Q: What is the target?

A: It is a gp53-like domain-containing protein from Photorhabdus khanii, possibly just one domain of it.

Q: Where is the binding site?

A: It lies mainly on strands rich in aromatic and other nonpolar side chains, with neighboring loops and a helical patch. All structures and binding effects here come from modeling, and none has been tested by experiment.

Q: The binder is a three-helix miniprotein of 70 residues, and each step mutates the best design so far, the template. These are the starting sequences.

Target: MGTYTTGECDGRFQFKGNYASVGQSYTKSESDSRFSSKNTASKAANGWWKCGDTGMIYQWGEVTRTDNDTRVNFPILFPTKCINVQISMSFRPYSSSSNISAYNVTTNGFTYYGEANELRSFWFAVGY

Binder: DEERAEEMMRAMQEMNRAWAEASRSMSYRQQREAWQAFMDFMQSDEADNEEAMIAFLRAFIDLLRRLAHQ

Computed backbone of the complex, before any changes:
Amino acid sequence: MGTYTTGECDGRFQFKGNYASVGQSYTKSESDSRFSSKNTASKAANGWWKCGDTGMIYQWGEVTRTDNDTRVNFPILFPTKCINVQISMSFRPYSSSSNISAYNVTTNGFTYYGEANELRSFWFAVGY
Amino acid sequence: DEERAEEMMRAMQEMNRAWAEASRSMSYRQQREAWQAFMDFMQSDEADNEEAMIAFLRAFIDLLRRLAHQ
């Protein structure tokens, strides 16, 4: 029940409404037909979406640091290549600076760098 | 369709860039709310539809870009 007076509350509510309107523009029959065209997904907090026609895969999750270097395994393998990983710090208990990175990106994961105060980060990965 | 496939790839990469840019301006609460909105769509039956996915990504990118400019 946010009491945001500007874009935060309106943006969140309107965003969900916009996304629902777009999705609901398809009939159940049209959706069923397109589902049978082989798009697949794991709809979990660390999940993935795969376009059946193109093989493009989008994956996402949240990593919690276990040491300065924490290996993240993607929910599924990119068969060919992970094109890009983006991270953003989702929680830190205390700090005047924030230095996080994603490196050693492979088809099965990447390494998250964060010192003790960069405790958790969201990540998004795109590839095929 | 090759044109739609290229559009999907660009949208996914643009989503990553837009998220990175917006994260510099979003509070952690905004970031968690945006994350939840993303998850709500991905967990819906509409995400099985490629046109709905592209439309969602474009709308979400527009939202993220507005947040980046706040």

What does Asn16→Ala do?

A: In the binder's first helix, Asn16 hydrogen-bonds to target Tyr58, Asn84 and the Phe124 backbone, and rests against Gln86. Predicted affinity falls sharply. Alanine keeps only the Gln86 contact, and the binder shifts. A methyl group cannot replace the amide's hydrogen bonds, which probably help position this helix.

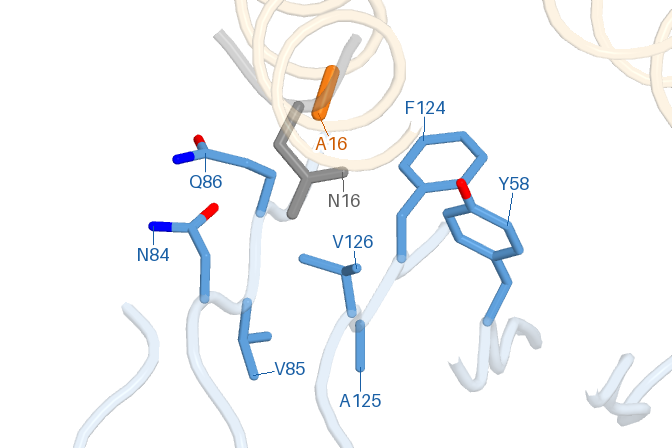
Asn16→Ala near target Tyr58, Asn84, Gln86 and Phe124, with the old side chain gray, the new one orange and target residues blue. The close-ups each come from a single predicted structure, whose polar contacts are dashed; only those that persist from model to model count as bonds in the text.

Q: What about Gln31→Phe, in the second helix?

A: Binder Gln31 hydrogen-bonds to target Ser88 and the Met89 backbone, and touches Phe122. The mutation is strongly disfavored by the calculation. No reliable binding arrangement emerges, so the new contacts are unknown. A rigid ring may be too bulky here, and it cannot make those hydrogen bonds.

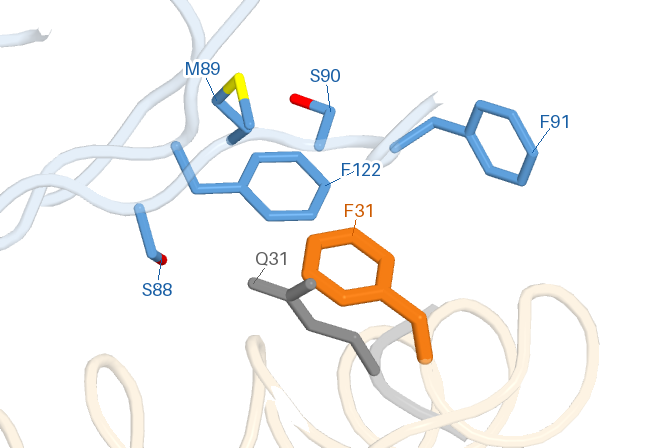
Gln31→Phe with target Ser88, Met89 and Phe122.

Q: And Met42→Arg?

A: Met42, late in the binder's second helix, lies against target Trp60. The result is a large predicted loss. Arginine still touches Trp60 and adds a hydrogen bond to the target's Ala44 backbone, but binder Asn16 loses its bond to Phe124. The likely cost is placing a charge in a nonpolar contact.

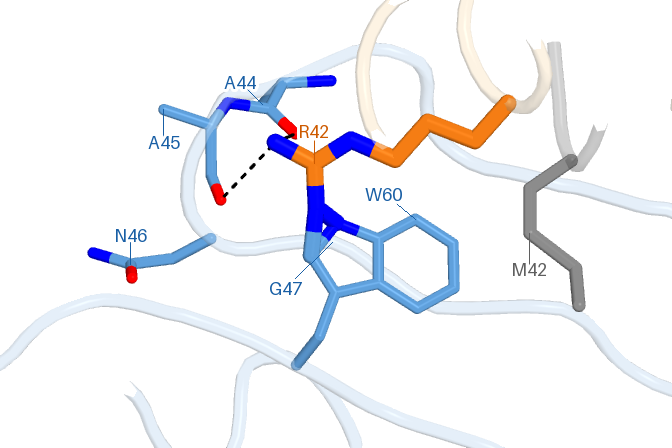
Met42→Arg beside target Ala44 and Trp60.

Q: How does Tyr28→Met fare?

A: Early in the same helix, binder Tyr28 contacts target Ser90 and Arg92, hydrogen-bonding to the latter. The mutation is expected to reduce affinity. Methionine touches Ser90 and Phe91 but leaves Arg92, suggesting that this loop edge suits a ring with a polar tip better than a flexible nonpolar chain.

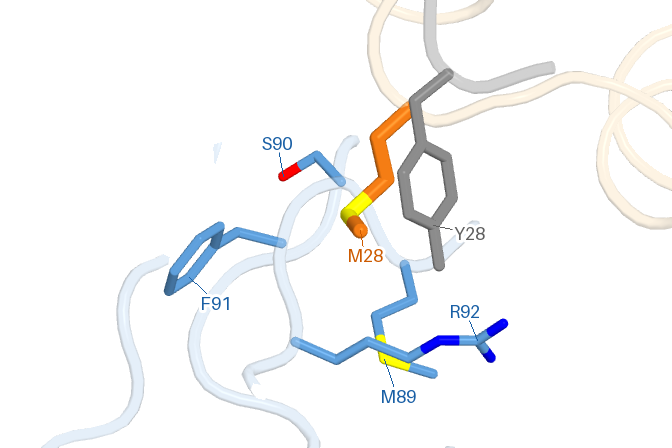
Tyr28→Met with target Ser90, Phe91 and Arg92.

Q: What happens with Ala5→Ser?

A: Ala5, near the start of the binder's first helix, touches target Thr54. Predicted affinity falls. Serine keeps that contact while the binder shifts, so the contacts offer little explanation. Serine's weaker tendency to form helices may contribute.

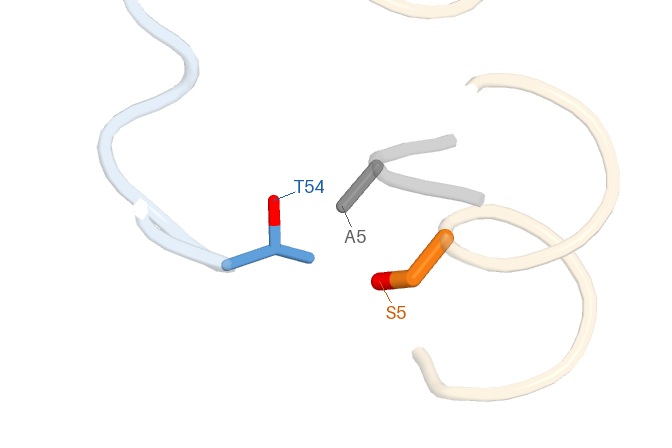
Ala5→Ser beside target Thr54.

Q: And Ala59→Ile, in the third helix?

A: Binder Ala59 only grazes target Phe15. Predicted affinity is essentially unchanged, and the template stays. Isoleucine finds no consistent partner on the target, though binder Ala34 and Leu67 now reach Phe15. The added bulk seems to be tolerated without being used.

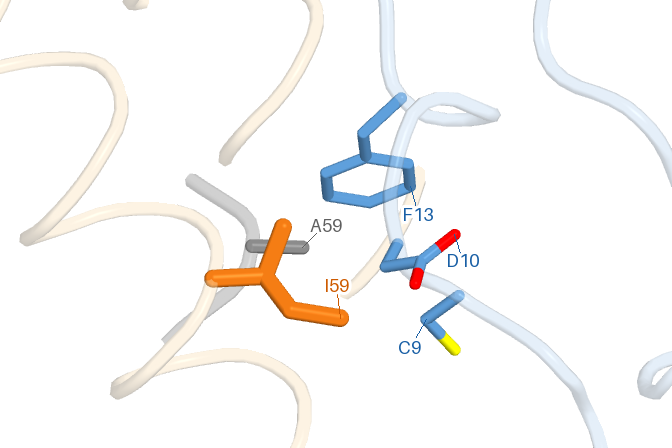
Ala59→Ile with target Cys9, Asp10 and Phe13.

Q: What does Asp48→Asn do?

A: Asp48, in the loop before the binder's third helix, hydrogen-bonds through its backbone to target Asn39. The calculation disfavors the mutation. That bond survives, while binder Gln31 loses contact with Phe122. Asparagine has nearly the same shape but no charge, so the cost may be weaker attraction to nearby target Lys43.

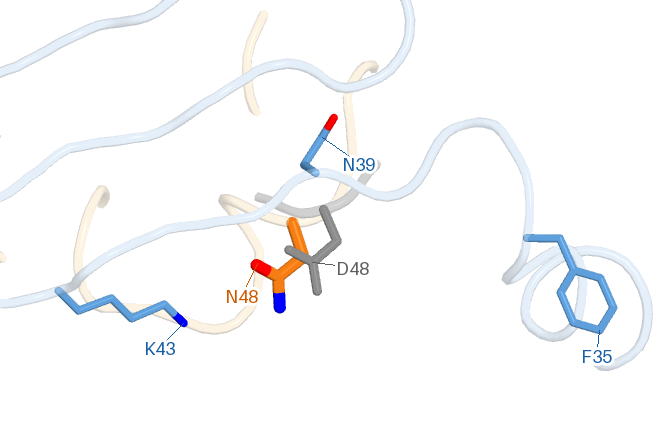
Asp48→Asn near target Asn39 and Lys43.

Q: What about Ala37→Leu?

A: Ala37, in the binder's second helix, brushes target Phe15. There is no clear predicted gain or loss, so the mutation is not kept. The binder shifts and leucine brushes Tyr19 instead, probably burying too little surface to matter.

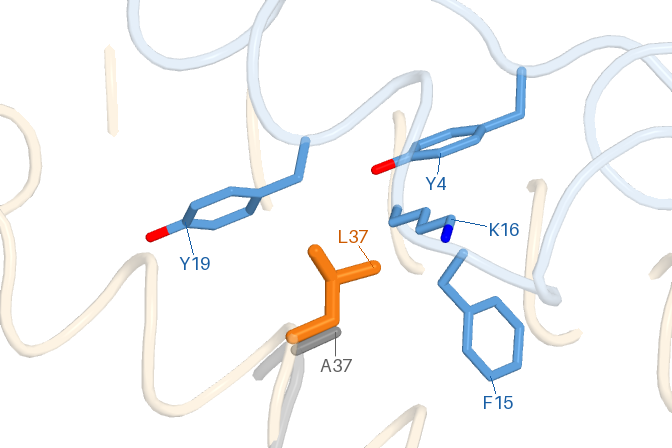
Ala37→Leu near target Phe15 and Tyr19.

Q: How does Ser23→Asn fare?

A: Ser23, late in the binder's first helix, makes faint contact with target Ser88. Predicted affinity rises, and this design becomes the template. Asparagine hydrogen-bonds to Ser88 and the Ile87 backbone, so its longer reach may help. The binder also shifts: its Met8 gains target Cys51, while its Asn16 loses the bond to Tyr58. The benefit may therefore extend beyond the local bonds.

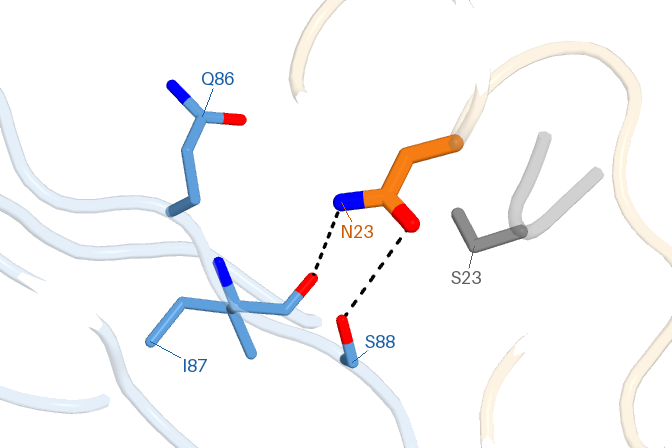
Ser23→Asn with target Gln86, Ile87 and Ser88.

Q: And Met53→Ile?

A: Met53, in the binder's third helix, rests on target Trp49. Predicted affinity drops steeply. Isoleucine still touches Trp49, but the binder moves, and its Met12 loses Trp49 and Met56. Branching close to the backbone may disturb a cluster that flexible methionine fits, even though both residues are nonpolar.

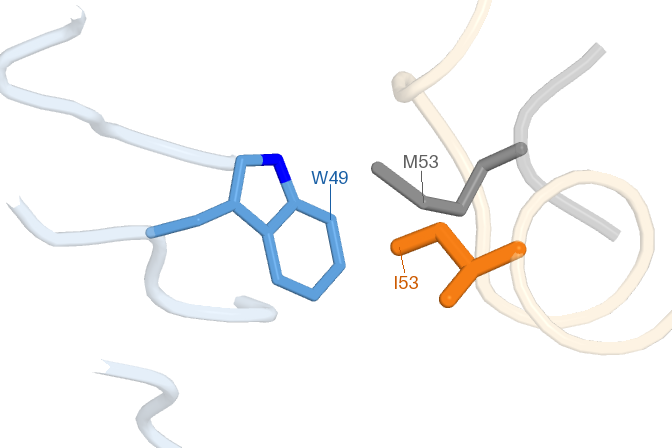
Met53→Ile against target Trp49.

Q: What happens with Ala34→Lys?

A: Ala34, in the binder's second helix, has no persistent target contact. This step is expected to reduce affinity. Lysine finds no partner either, but the binder shifts, and its Asn23 and Gln31 lose their bonds to the target backbone. The effect looks indirect, and its cause is unclear.

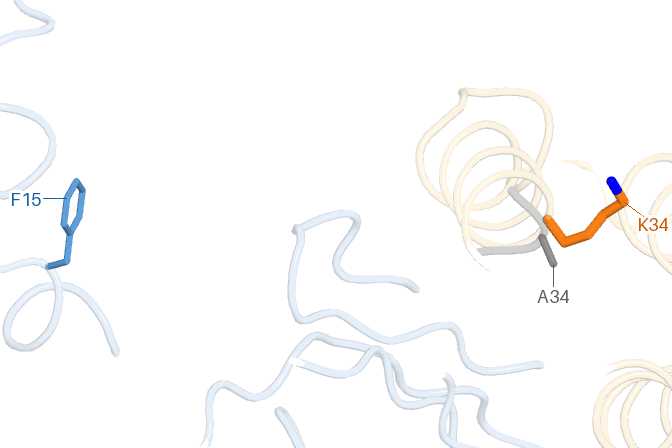
Ala34→Lys with target Phe15.

Q: What about Glu50→Asp?

A: Glu50, at the start of the binder's third helix, sits near the like charge of target Asp53. The mutation is favored by the calculation and joins Asn23 in the template. Aspartate remains close to Asp53 but adds a hydrogen bond to target Asn39, and binder Asn16 regains its bond to the Phe124 backbone. The shorter side chain probably places its carboxylate better, although some contacts elsewhere are lost.

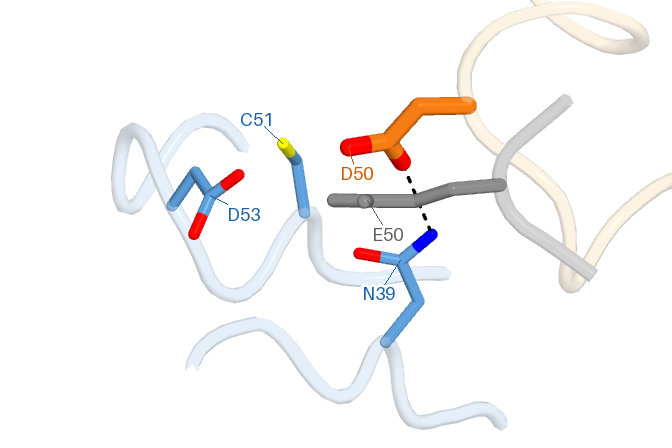
Glu50→Asp near target Asn39, Cys51 and Asp53.

Q: What does Trp35→Gln do?

A: Trp35, midway along the binder's second helix, covers target Trp60, Gly61, Phe122, Trp123 and Phe124. A large predicted loss follows. Glutamine touches Phe122 and hydrogen-bonds to the Trp123 backbone, but gives up the rest. That bond apparently cannot replace a broad ring lying across an aromatic surface.

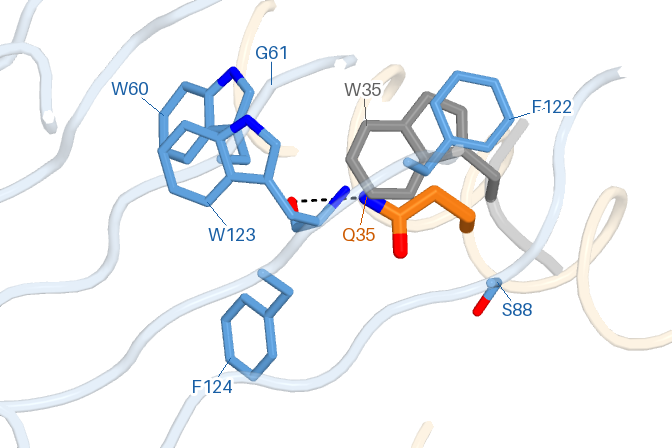
Trp35→Gln with target Trp60, Gly61, Phe122, Trp123 and Phe124.

Q: And Gln31→Ser?

A: In the current template, binder Gln31 lies against target Ser88 and hydrogen-bonds to the Met89 backbone. Predicted affinity falls. Serine hardly reaches Ser88, the bond disappears and the binder shifts. Together with the phenylalanine result, this suggests that the position needs both length and a polar end.

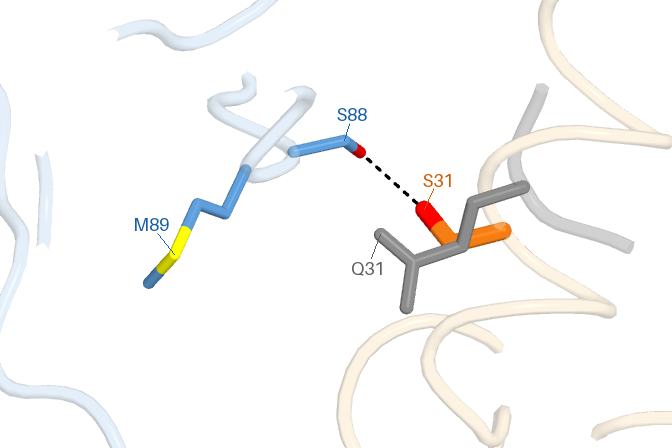
Gln31→Ser beside target Ser88 and Met89.

Q: How does Ala20→Ser fare?

A: Ala20, in the binder's first helix, skims target Gln86. The calculation shows no real preference, and alanine stays. Serine makes the same light contact, so its hydroxyl seems to add nothing useful.

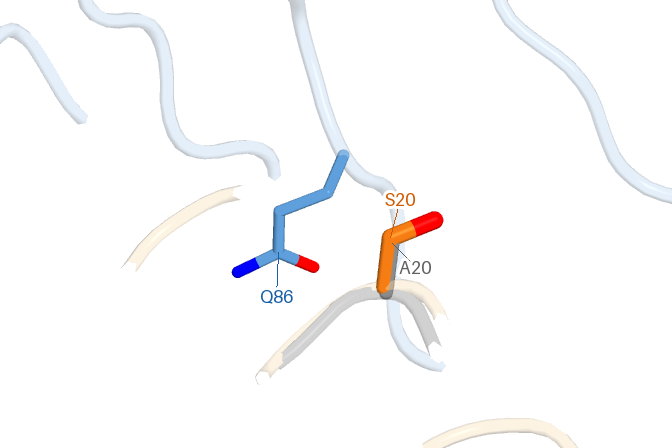
Ala20→Ser beside target Gln86.

Q: What about Asn23→Leu?

A: Binder Asn23 now hydrogen-bonds to target Gln86 and the Ile87 backbone, and touches Ser88. Predicted affinity holds about level, so the template keeps asparagine. Leucine only grazes these residues and cannot form those bonds, so they appear dispensable. Asparagine's earlier advantage over serine may owe something to size, which leucine roughly shares.

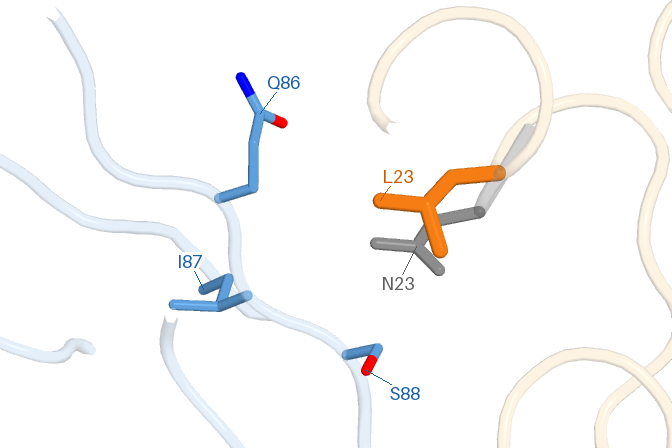
Asn23→Leu with target Gln86, Ile87 and Ser88.

Q: And Phe56→His?

A: Phe56, in the binder's third helix, leans on target Tyr19. The mutation brings a predicted loss. Histidine holds no lasting contact with the target, probably because its smaller, more polar ring is a poorer partner for this aromatic patch.

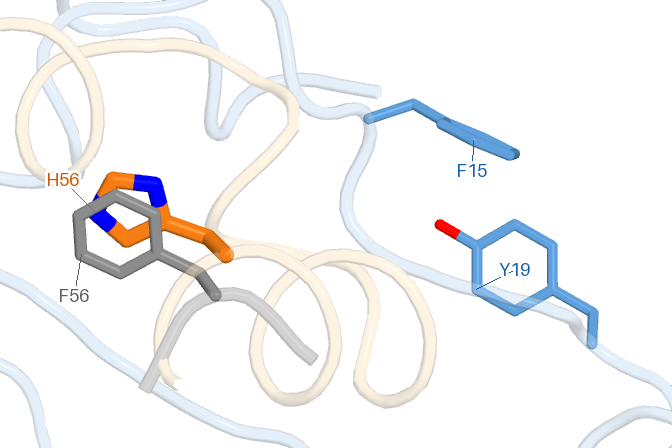
Phe56→His near target Phe15 and Tyr19.

Q: Which design comes out best overall?

A: The one carrying Ser23→Asn + Glu50→Asp. Its modeled interface is confident, and it shows a large predicted gain over the start.

Final binder: DEERAEEMMRAMQEMNRAWAEANRSMSYRQQREAWQAFMDFMQSDEADNDEAMIAFLRAFIDLLRRLAHQ

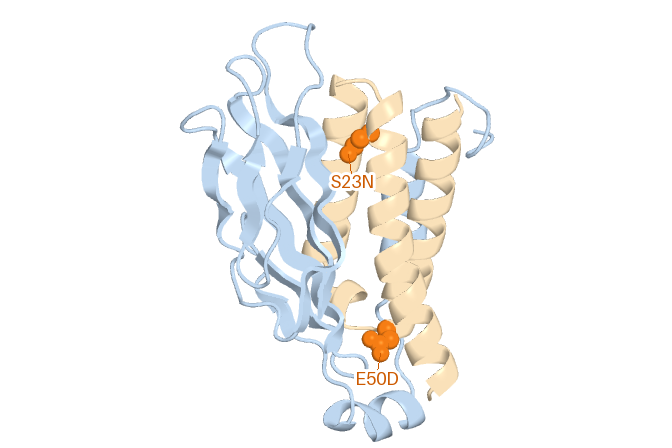
The final complex, with the target pale blue, the binder pale orange and the side chains that differ from the start as orange spheres.

Q: What does this target want from a binder?

A: The predictions favor broad nonpolar contact with the target's aromatic residues. Binder Trp35 covers the surface around Trp60, Phe122 and Phe124, Met42 meets Trp60, Met53 meets Trp49, and Phe56 meets Tyr19. Binder Met8, Met12, Met15, Trp19 and Phe38 extend this surface in the model, though none is mutated here.

Around it, the predictions favor polar side chains of suitable reach: binder Asn16 by target Asn84 and the Phe124 backbone, Gln31 by the Met89 backbone, and Tyr28 along Ser90 to Arg92. Aspartate is preferred at binder positions 48 and 50, near target Lys43 and Asn39. Binder position 23 does better with asparagine than serine, and accepts leucine about as well.

Q: And what should a design avoid?

A: The calculations disfavor removing the binder's amides at 16 and 31, replacing its rings at 28, 35 and 56 with the smaller side chains tried, and introducing arginine at 42 or isoleucine at 53. Serine at 5 and lysine at 34 also bring predicted losses, so a position with little target contact is not necessarily free to change. Serine at 20, leucine at 37 and isoleucine at 59 are tolerated, but offer no predicted gain.